# Ranking minibinder variants against a Dyadobacter PhnB-like protein

The surface covered on this target, a PhnB-like domain-containing protein from Dyadobacter, spans helices, strands and loops and mixes nonpolar side chains with acidic ones and exposed backbone. An 82-residue minibinder meets it mainly through its first helix and its second and third strands.

Target sequence: MAIYPFLTFNGNCKEAMRFYQSCFGGELQFTLLGDTPGGGQFPREIRQLVLHASLVSEHVRLFASDLGSEEGVASGNSISLWISIAAPEQLQSVFRKLAQKGEITAPLSPGVLEGQWATLTDRYAVQWIFSATSNQPS

Starting binder sequence: GPRRRRLRLELVRWLLKHAREQRRAGSDALEIDRFEIDAENNLDLQAAFNFDGGTIPFMIRIGRLTDAERDELRRLYAEARA

A model of the two together, with the target as the first chain:
Amino acid sequence: MAIYPFLTFNGNCKEAMRFYQSCFGGELQFTLLGDTPGGGQFPREIRQLVLHASLVSEHVRLFASDLGSEEGVASGNSISLWISIAAPEQLQSVFRKLAQKGEITAPLSPGVLEGQWATLTDRYAVQWIFSATSNQPS
Amino acid sequence: GPRRRRLRLELVRWLLKHAREQRRAGSDALEIDRFEIDAENNLDLQAAFNFDGGTIPFMIRIGRLTDAERDELRRLYAEARA
Repeated sequence: MAIYPFLTFNGNCKEAMRFYQSCFGGELQFTLLGDTPGGGQFPREIRQLVLHASLVSEHVRLFASDLGSEEGVASGNSISLWISIAAPEQLQSVFRKLAQKGEITAPLSPGVLEGQWATLTDRYAVQWIFSATSNQPS
Repeated sequence: GPRRRRLRLELVRWLLKHAREQRRAGSDALEIDRFEIDAENNLDLQAAFNFDGGTIPFMIRIGRLTDAERDELRRLYAEARA
């Protein structure tokens, strides 16, 4: 049994997943509508839509698609993605990259090493919580 | 936006026509598992592509179809099932 984030975009899934790869690293794979049986018959604009995407590494599993909702990623305040990064330099680097063109909602401070959280909403409206691995709440 | 809504509607049209062609050829390469339009003309389409590497399920939702769009999609779906 496992639970993973599945992000829905409305045409910008490639761009978003490449951005997340630039932030987190990992192996990025796409299946486009044009890659499906008979998909060569779709117009070019449709052929380029992402049917399924995955970004996977030892620590990262994100999945996404351009199909689903017209609105794309629905932003509520009830779900955030929690990322724990033990190495302080890596935590800082990932936070800065992910925050680009987004909004920092709780700043990255030295207190993060002492159990404080840093939070942001990224340019695709995804909410993130950053912590150091050793400081998870009990 | 309106451009992306147009693209999604065109995609649904292509999928329904493609499913018809696959069914007539005796192929299960594209299967429509759910096609529902509610009282507010919201479309929920669930389907799957089947190919050598496995099966990829997907869904498409389009809000507030016009009556003409609804009637067109229902006709295409009926033809895809025939």

All structures and binding outcomes here are computational predictions, and none has been measured. Each trial makes one substitution in the current lead, the best design so far, and is judged against it.

## Trial 1: I60V

Is I60V predicted to help binding, hurt it, or be neutral?

Result: Neutral. In binder strand 3, I60 only grazes target L67 and G68, and the shorter valine grazes G68 alone. Trimming such a marginal contact appears to cost little. The starting design remains the current lead.

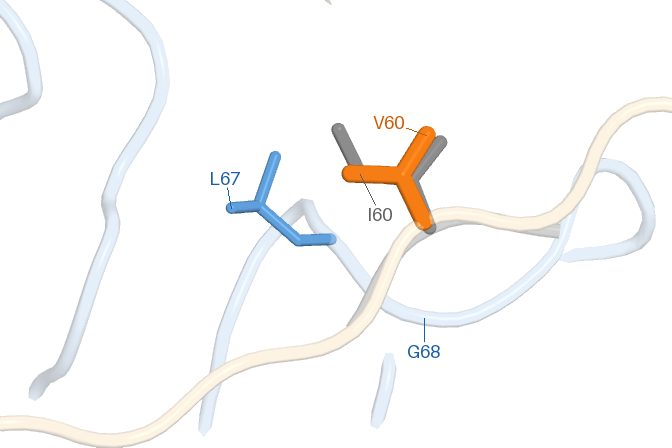
I60V is shown with the old side chain in gray, the new one in orange, and target L67 and G68 in blue. In every panel, a dashed line is a polar contact in that particular model; only those that persist from model to model count as bonds in the text.

## Trial 2: R61H

What is your call on R61H: keep, cut, or indifferent?

Result: Indifferent; predicted binding is flat. This strand 3 residue forms a backbone-to-backbone hydrogen bond with target G68 as either arginine or histidine. The bond uses no side-chain atoms, which probably explains the tolerance. R61 stays.

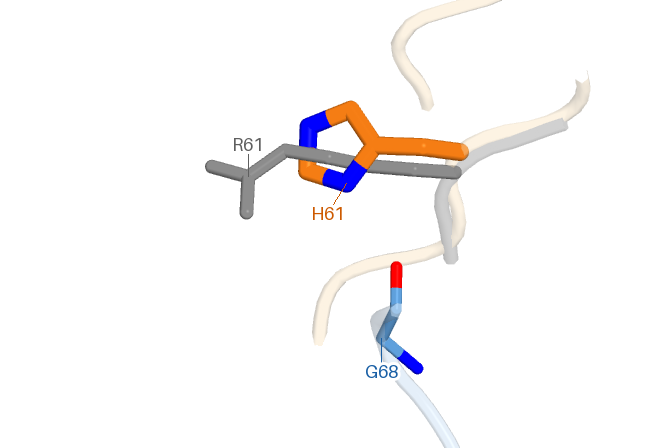
R61H is shown beside target G68.

## Trial 3: M59Y

Is the binder expected to bind the target better with M59Y?

Result: Yes, better. Tyrosine preserves the main-chain hydrogen bond from this strand 3 position to target G68 and adds packing against the same residue. Glycine leaves its backbone accessible, so a flat ring may cover it better than flexible methionine does. M59Y joins the current lead.

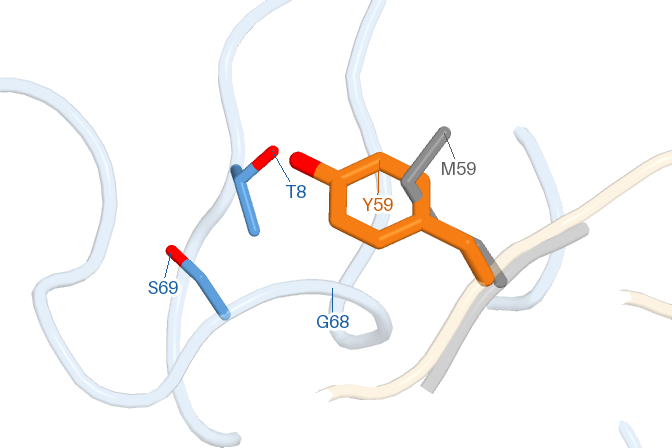
M59Y is shown with target T8, G68 and S69.

## Trial 4: R61Y

How would you characterise the effect of R61Y on binding?

Result: Neutral: modelled binding is essentially unaltered. Tyrosine retains the backbone hydrogen bond to target G68 and gains nothing further. With arginine, histidine and tyrosine all comparable, binder position 61 seems to contribute mostly through its main chain. R61Y is set aside.

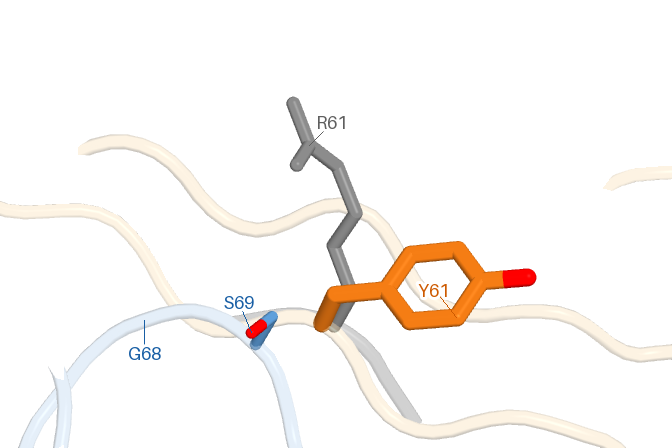
R61Y is shown near target G68 and S69.

## Trial 5: I56F

Does I56F make this binder stickier to the target?

Result: No, it is predicted to be about equally sticky. In binder strand 3, I56 rests against target T31, L51 and H52. Phenylalanine keeps L51 and H52 but loses T31, while binder F49 loses its packing against target F42. The larger side chain seems tolerated without offering a better fit, and I56 stays.

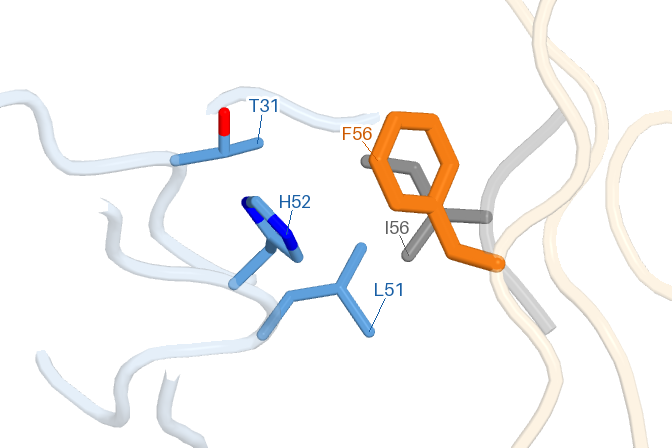
I56F is shown with target T31, L51 and H52.

## Trial 6: F58L

How do you rate F58L: helps, hurts, or neutral?

Result: It hurts predicted binding greatly. In binder strand 3, F58 lies against target L51 and L67, bridging a strand and a loop. The leucine variant cannot be placed reliably on the target, so its contacts are unknown. Since leucine is also hydrophobic, the ring's size or shape probably matters. F58 is retained.

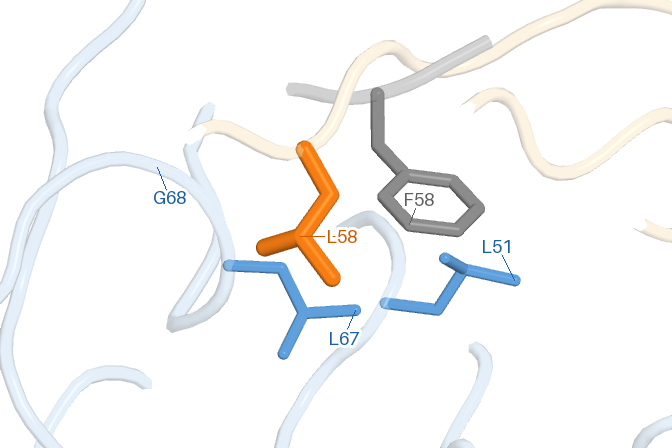
F58L is shown with target L51, L67 and G68.

## Trial 7: F49K

Which call fits F49K: keep, cut, or indifferent?

Result: Cut; computed binding is far worse. In binder strand 2, F49 sits against target L33, T36, F42 and L51, a largely nonpolar patch. No trustworthy bound arrangement emerges for the lysine variant. A likely reason is that it removes the ring and brings a charge to a surface poorly equipped to offset one.

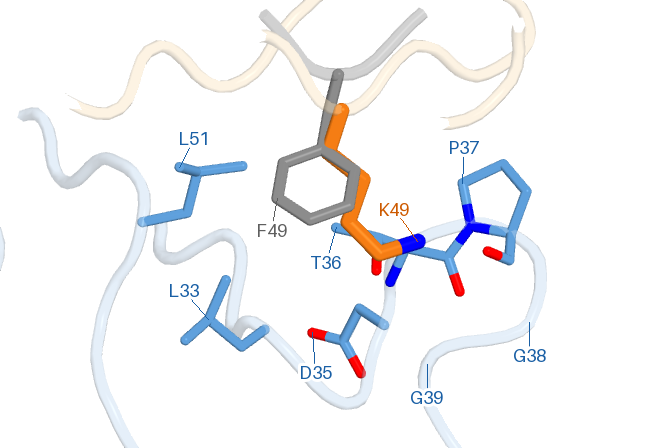
F49K is laid onto the earlier design's pose, with nearby target residues including L33, T36, P37 and L51.

## Trial 8: E21H

Does the binder bind the target better with E21H?

Result: No, the prediction is about the same. Glutamate and histidine at this helix 1 position both merely brush target Q41. So light a contact seems to give the target little preference between them, and E21 remains.

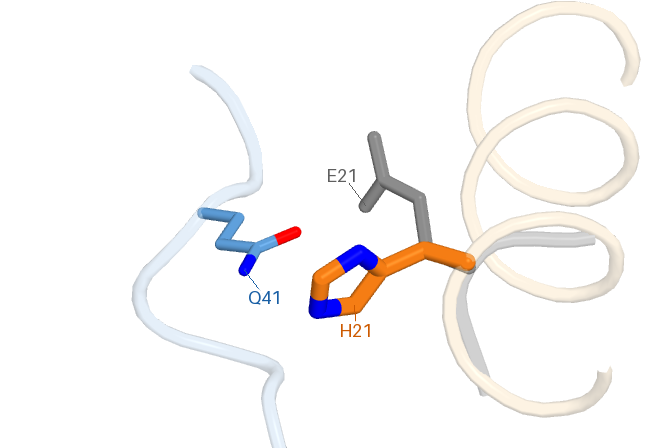
E21H is shown beside target Q41.

## Trial 9: R8A

What effect does R8A have on binding to the target?

Result: Neutral: predicted binding hardly changes. In binder helix 1, R8 hydrogen-bonds to the backbone of target G68 and S69 and leans on S69 and E70. Alanine makes no consistent target contact, and binder G63 also loses its backbone hydrogen bond to target E70.

Binder R4 may compensate, gaining a hydrogen bond to the backbone of target D66 and packing against E70. Despite its contacts, arginine at position 8 appears to bring little net benefit. The current lead is unchanged.

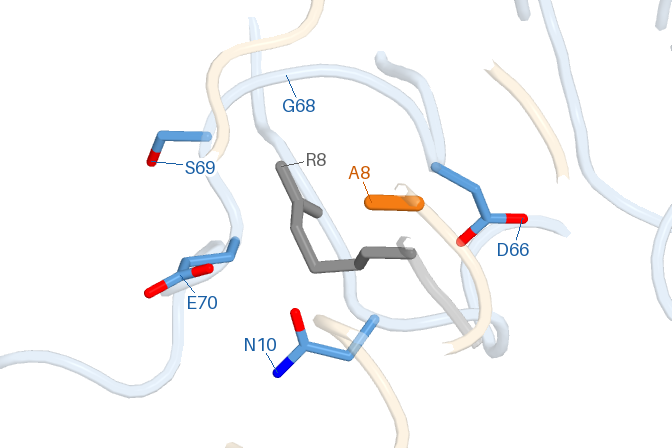
R8A is shown with target N10, D66, G68, S69 and E70.

## Trial 10: N50W

Is the binder stickier to the target with N50W?

Result: No, it is modelled as about equally sticky. In binder strand 2, asparagine and tryptophan alike only skim target P37, so the added bulk seems to find nothing to cover. Binder R8 loses its hydrogen bond to the backbone of target S69 without evident cost. N50W is not adopted.

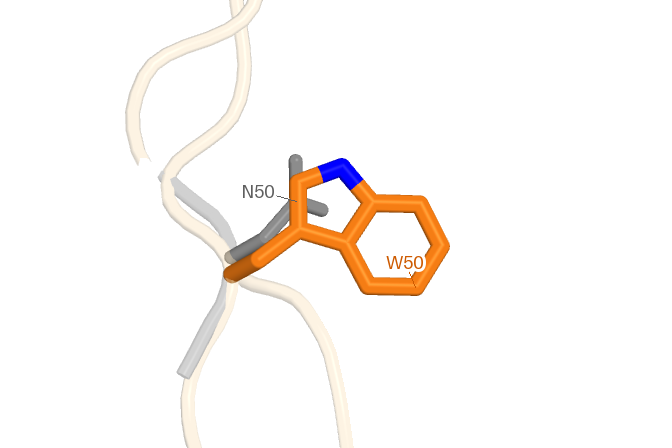
N50W is shown with no target residue close enough to be drawn.

## Trial 11: R8F

Does R8F help, hurt, or make no difference?

Result: It helps, with a large gain in predicted binding. Phenylalanine gives up arginine's hydrogen bonds to the backbone of target G68 and S69, keeps the packing against S69 and E70, and reaches L67. Binder R4 gains hydrogen bonds to the backbone of target F9, D66 and S69, while binder G63 loses its bond to target E70.

Because alanine is neutral here, simply removing arginine is unlikely to explain the gain. The ring probably supplies useful nonpolar packing while leaving the loop's backbone available to binder R4. The current lead now carries R8F/M59Y.

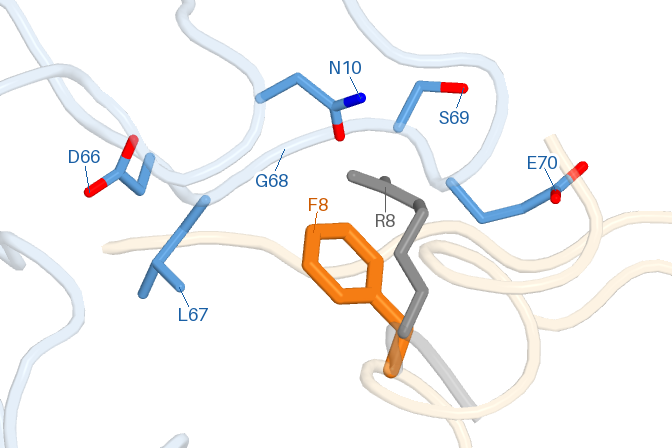
R8F is shown with target N10 and the stretch from D66 to E70.

## Trial 12: I60R

What is your call on I60R: keep, cut, or indifferent?

Result: Cut; predicted binding falls sharply. In the current lead, I60 presses against target L67. Arginine instead lies against target G68 and hydrogen-bonds to its backbone. Binder R4 loses its bonds to the backbone of target D66 and S69, along with its packing against E70. Given the earlier tolerance of valine, this site seems to suit a compact nonpolar residue, whereas a long, charged one may unsettle neighbouring contacts.

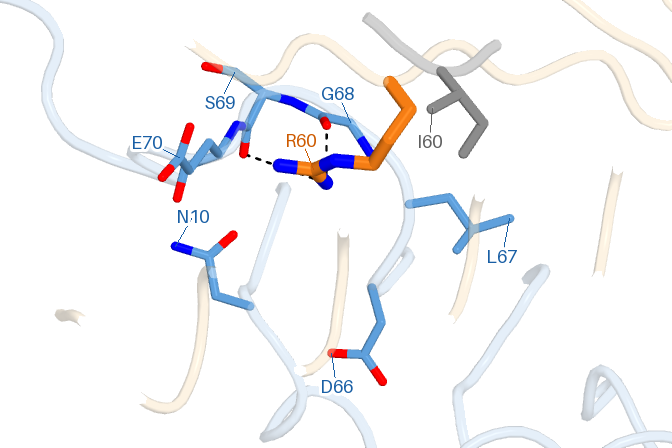
I60R is shown with target N10 and residues D66 through E70.

## Trial 13: L7F

Does L7F make the binder bind the target better?

Result: No, computed binding is worse. In binder helix 1, L7 contacts target E45 and L49, whereas phenylalanine contacts I46 and L49. Binder R3 loses its salt bridge with target E45, binder L11 loses its packing against target L33, and binder R4 trades a hydrogen bond to the backbone of target D66 for one to that of E70. The ring may be too bulky to let the helix sit as before. L7 stays.

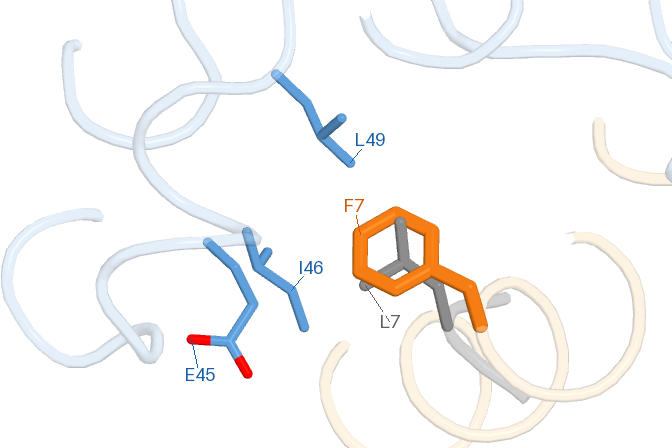
L7F is shown with target E45, I46 and L49.

## Trial 14: H18I

How would you characterise the effect of H18I on binding?

Result: Favourable: predicted binding improves. In binder helix 1, H18 hydrogen-bonds to the backbone of target P37 and rests on G38. Isoleucine forfeits the bond but contacts both G38 and F42. Binder L11 also gains contact with target F42 and binder E21 forms a hydrogen bond to target Q41, although binder F49 loses packing against target L33 and F42. Nonpolar coverage of F42 by the helix plausibly outweighs the losses. H18I joins the current lead.

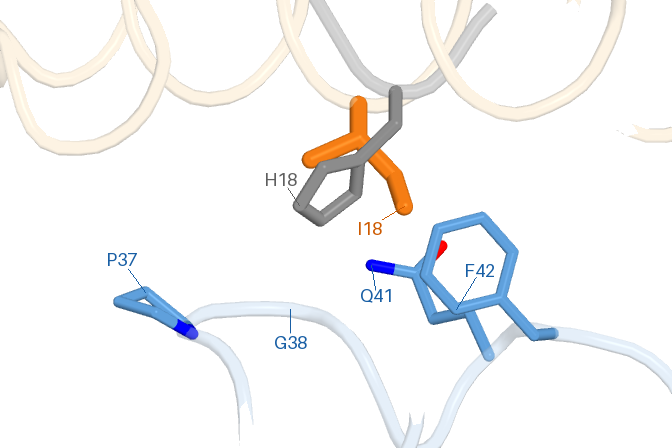
H18I is shown with target P37, G38, Q41 and F42.

## Trial 15: A29I

Does A29I make this binder stickier to the target?

Result: No, it is expected to be less sticky. This binder loop position touches target P37 with either side chain. With isoleucine, however, binder I18 loses its packing against target G38, as does binder I60 against target L67. The extra bulk may nudge the binder out of place, and A29 is retained.

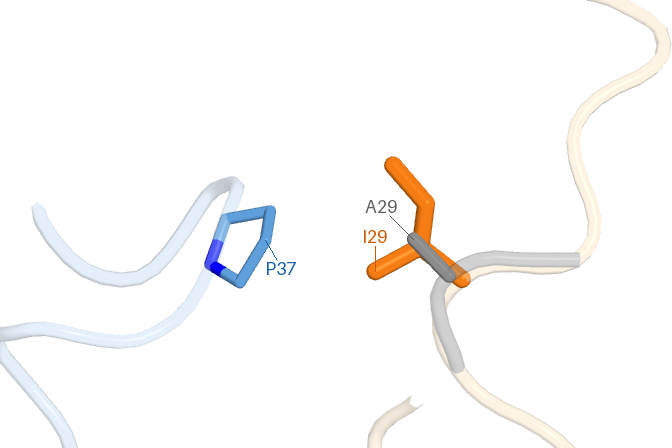
A29I is shown beside target P37.

## Trial 16: F49N

How do you rate F49N: helps, hurts, or neutral?

Result: It hurts modelled binding. Binder F49 now lies against target T36 and L51, and so does asparagine, so the contact partners alone do not explain the drop. A small polar amide may cover them less effectively than an aromatic ring. The current lead keeps F49.

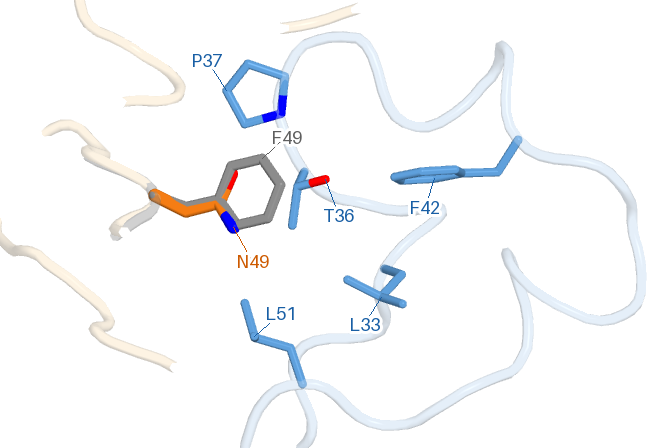
F49N is shown with target L33, T36, P37, F42 and L51.

## Trial 17: F49S

Which call fits F49S: keep, cut, or indifferent?

Result: Cut; predicted binding worsens. Where phenylalanine packs against target T36 and L51, serine makes only glancing contact with these and P37. Binder I18 gains contact with target Q41, while binder I60 loses its packing against target L67. Together with lysine and asparagine, serine suggests that position 49 needs a substantial nonpolar side chain.

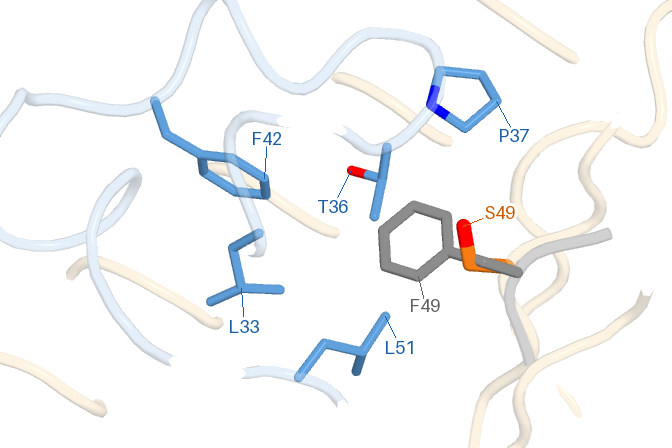
F49S is shown with target L33, T36, P37, F42 and L51.

## The final design: R8F/H18I/M59Y

The best design overall carries R8F/H18I/M59Y. It is predicted to bind far better than the starting design, and its interface is modelled with confidence.

Final binder sequence: GPRRRRLFLELVRWLLKIAREQRRAGSDALEIDRFEIDAENNLDLQAAFNFDGGTIPFYIRIGRLTDAERDELRRLYAEARA

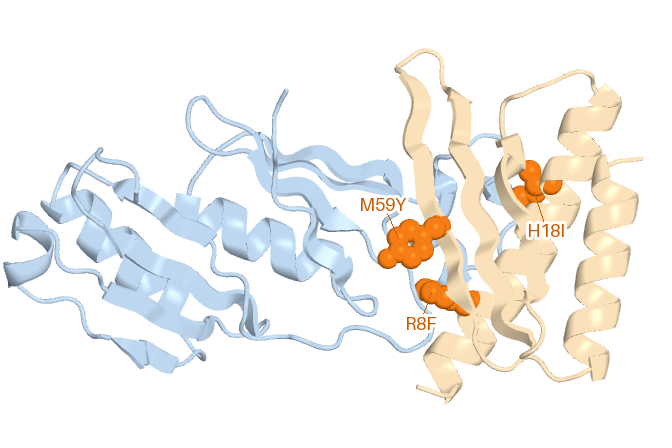
The whole final complex is shown with the target in pale blue, the binder in pale orange, and the R8F/H18I/M59Y side chains as orange spheres.

## What this target wants from a binder

Along the target loop from D66 to E70, the predictions favour aromatic packing combined with hydrogen bonds to the backbone. Binder F8 and Y59 supply rings, F58 bridges target L51 and L67, and a compact nonpolar residue suits binder position 60. Binder R4 and the main chain at positions 59 and 61 provide the hydrogen bonds.

Around target L33, P37, F42, I46 and L51, the predictions favour hydrophobic side chains sized to fit: leucine at binder position 7, isoleucine at 18, alanine at 29 and phenylalanine at 49. Binder L11, W14, L15 and F51 extend this modelled surface, and R3 pairs with target E45, though none of these is varied here.

Binder positions 21, 50, 56 and 61 tolerate the substitutions tried without a computed gain. The predictions argue against extra bulk at 7 or 29, polar or charged residues at 49, replacing the ring at 58 with leucine, and a long, charged side chain at 60.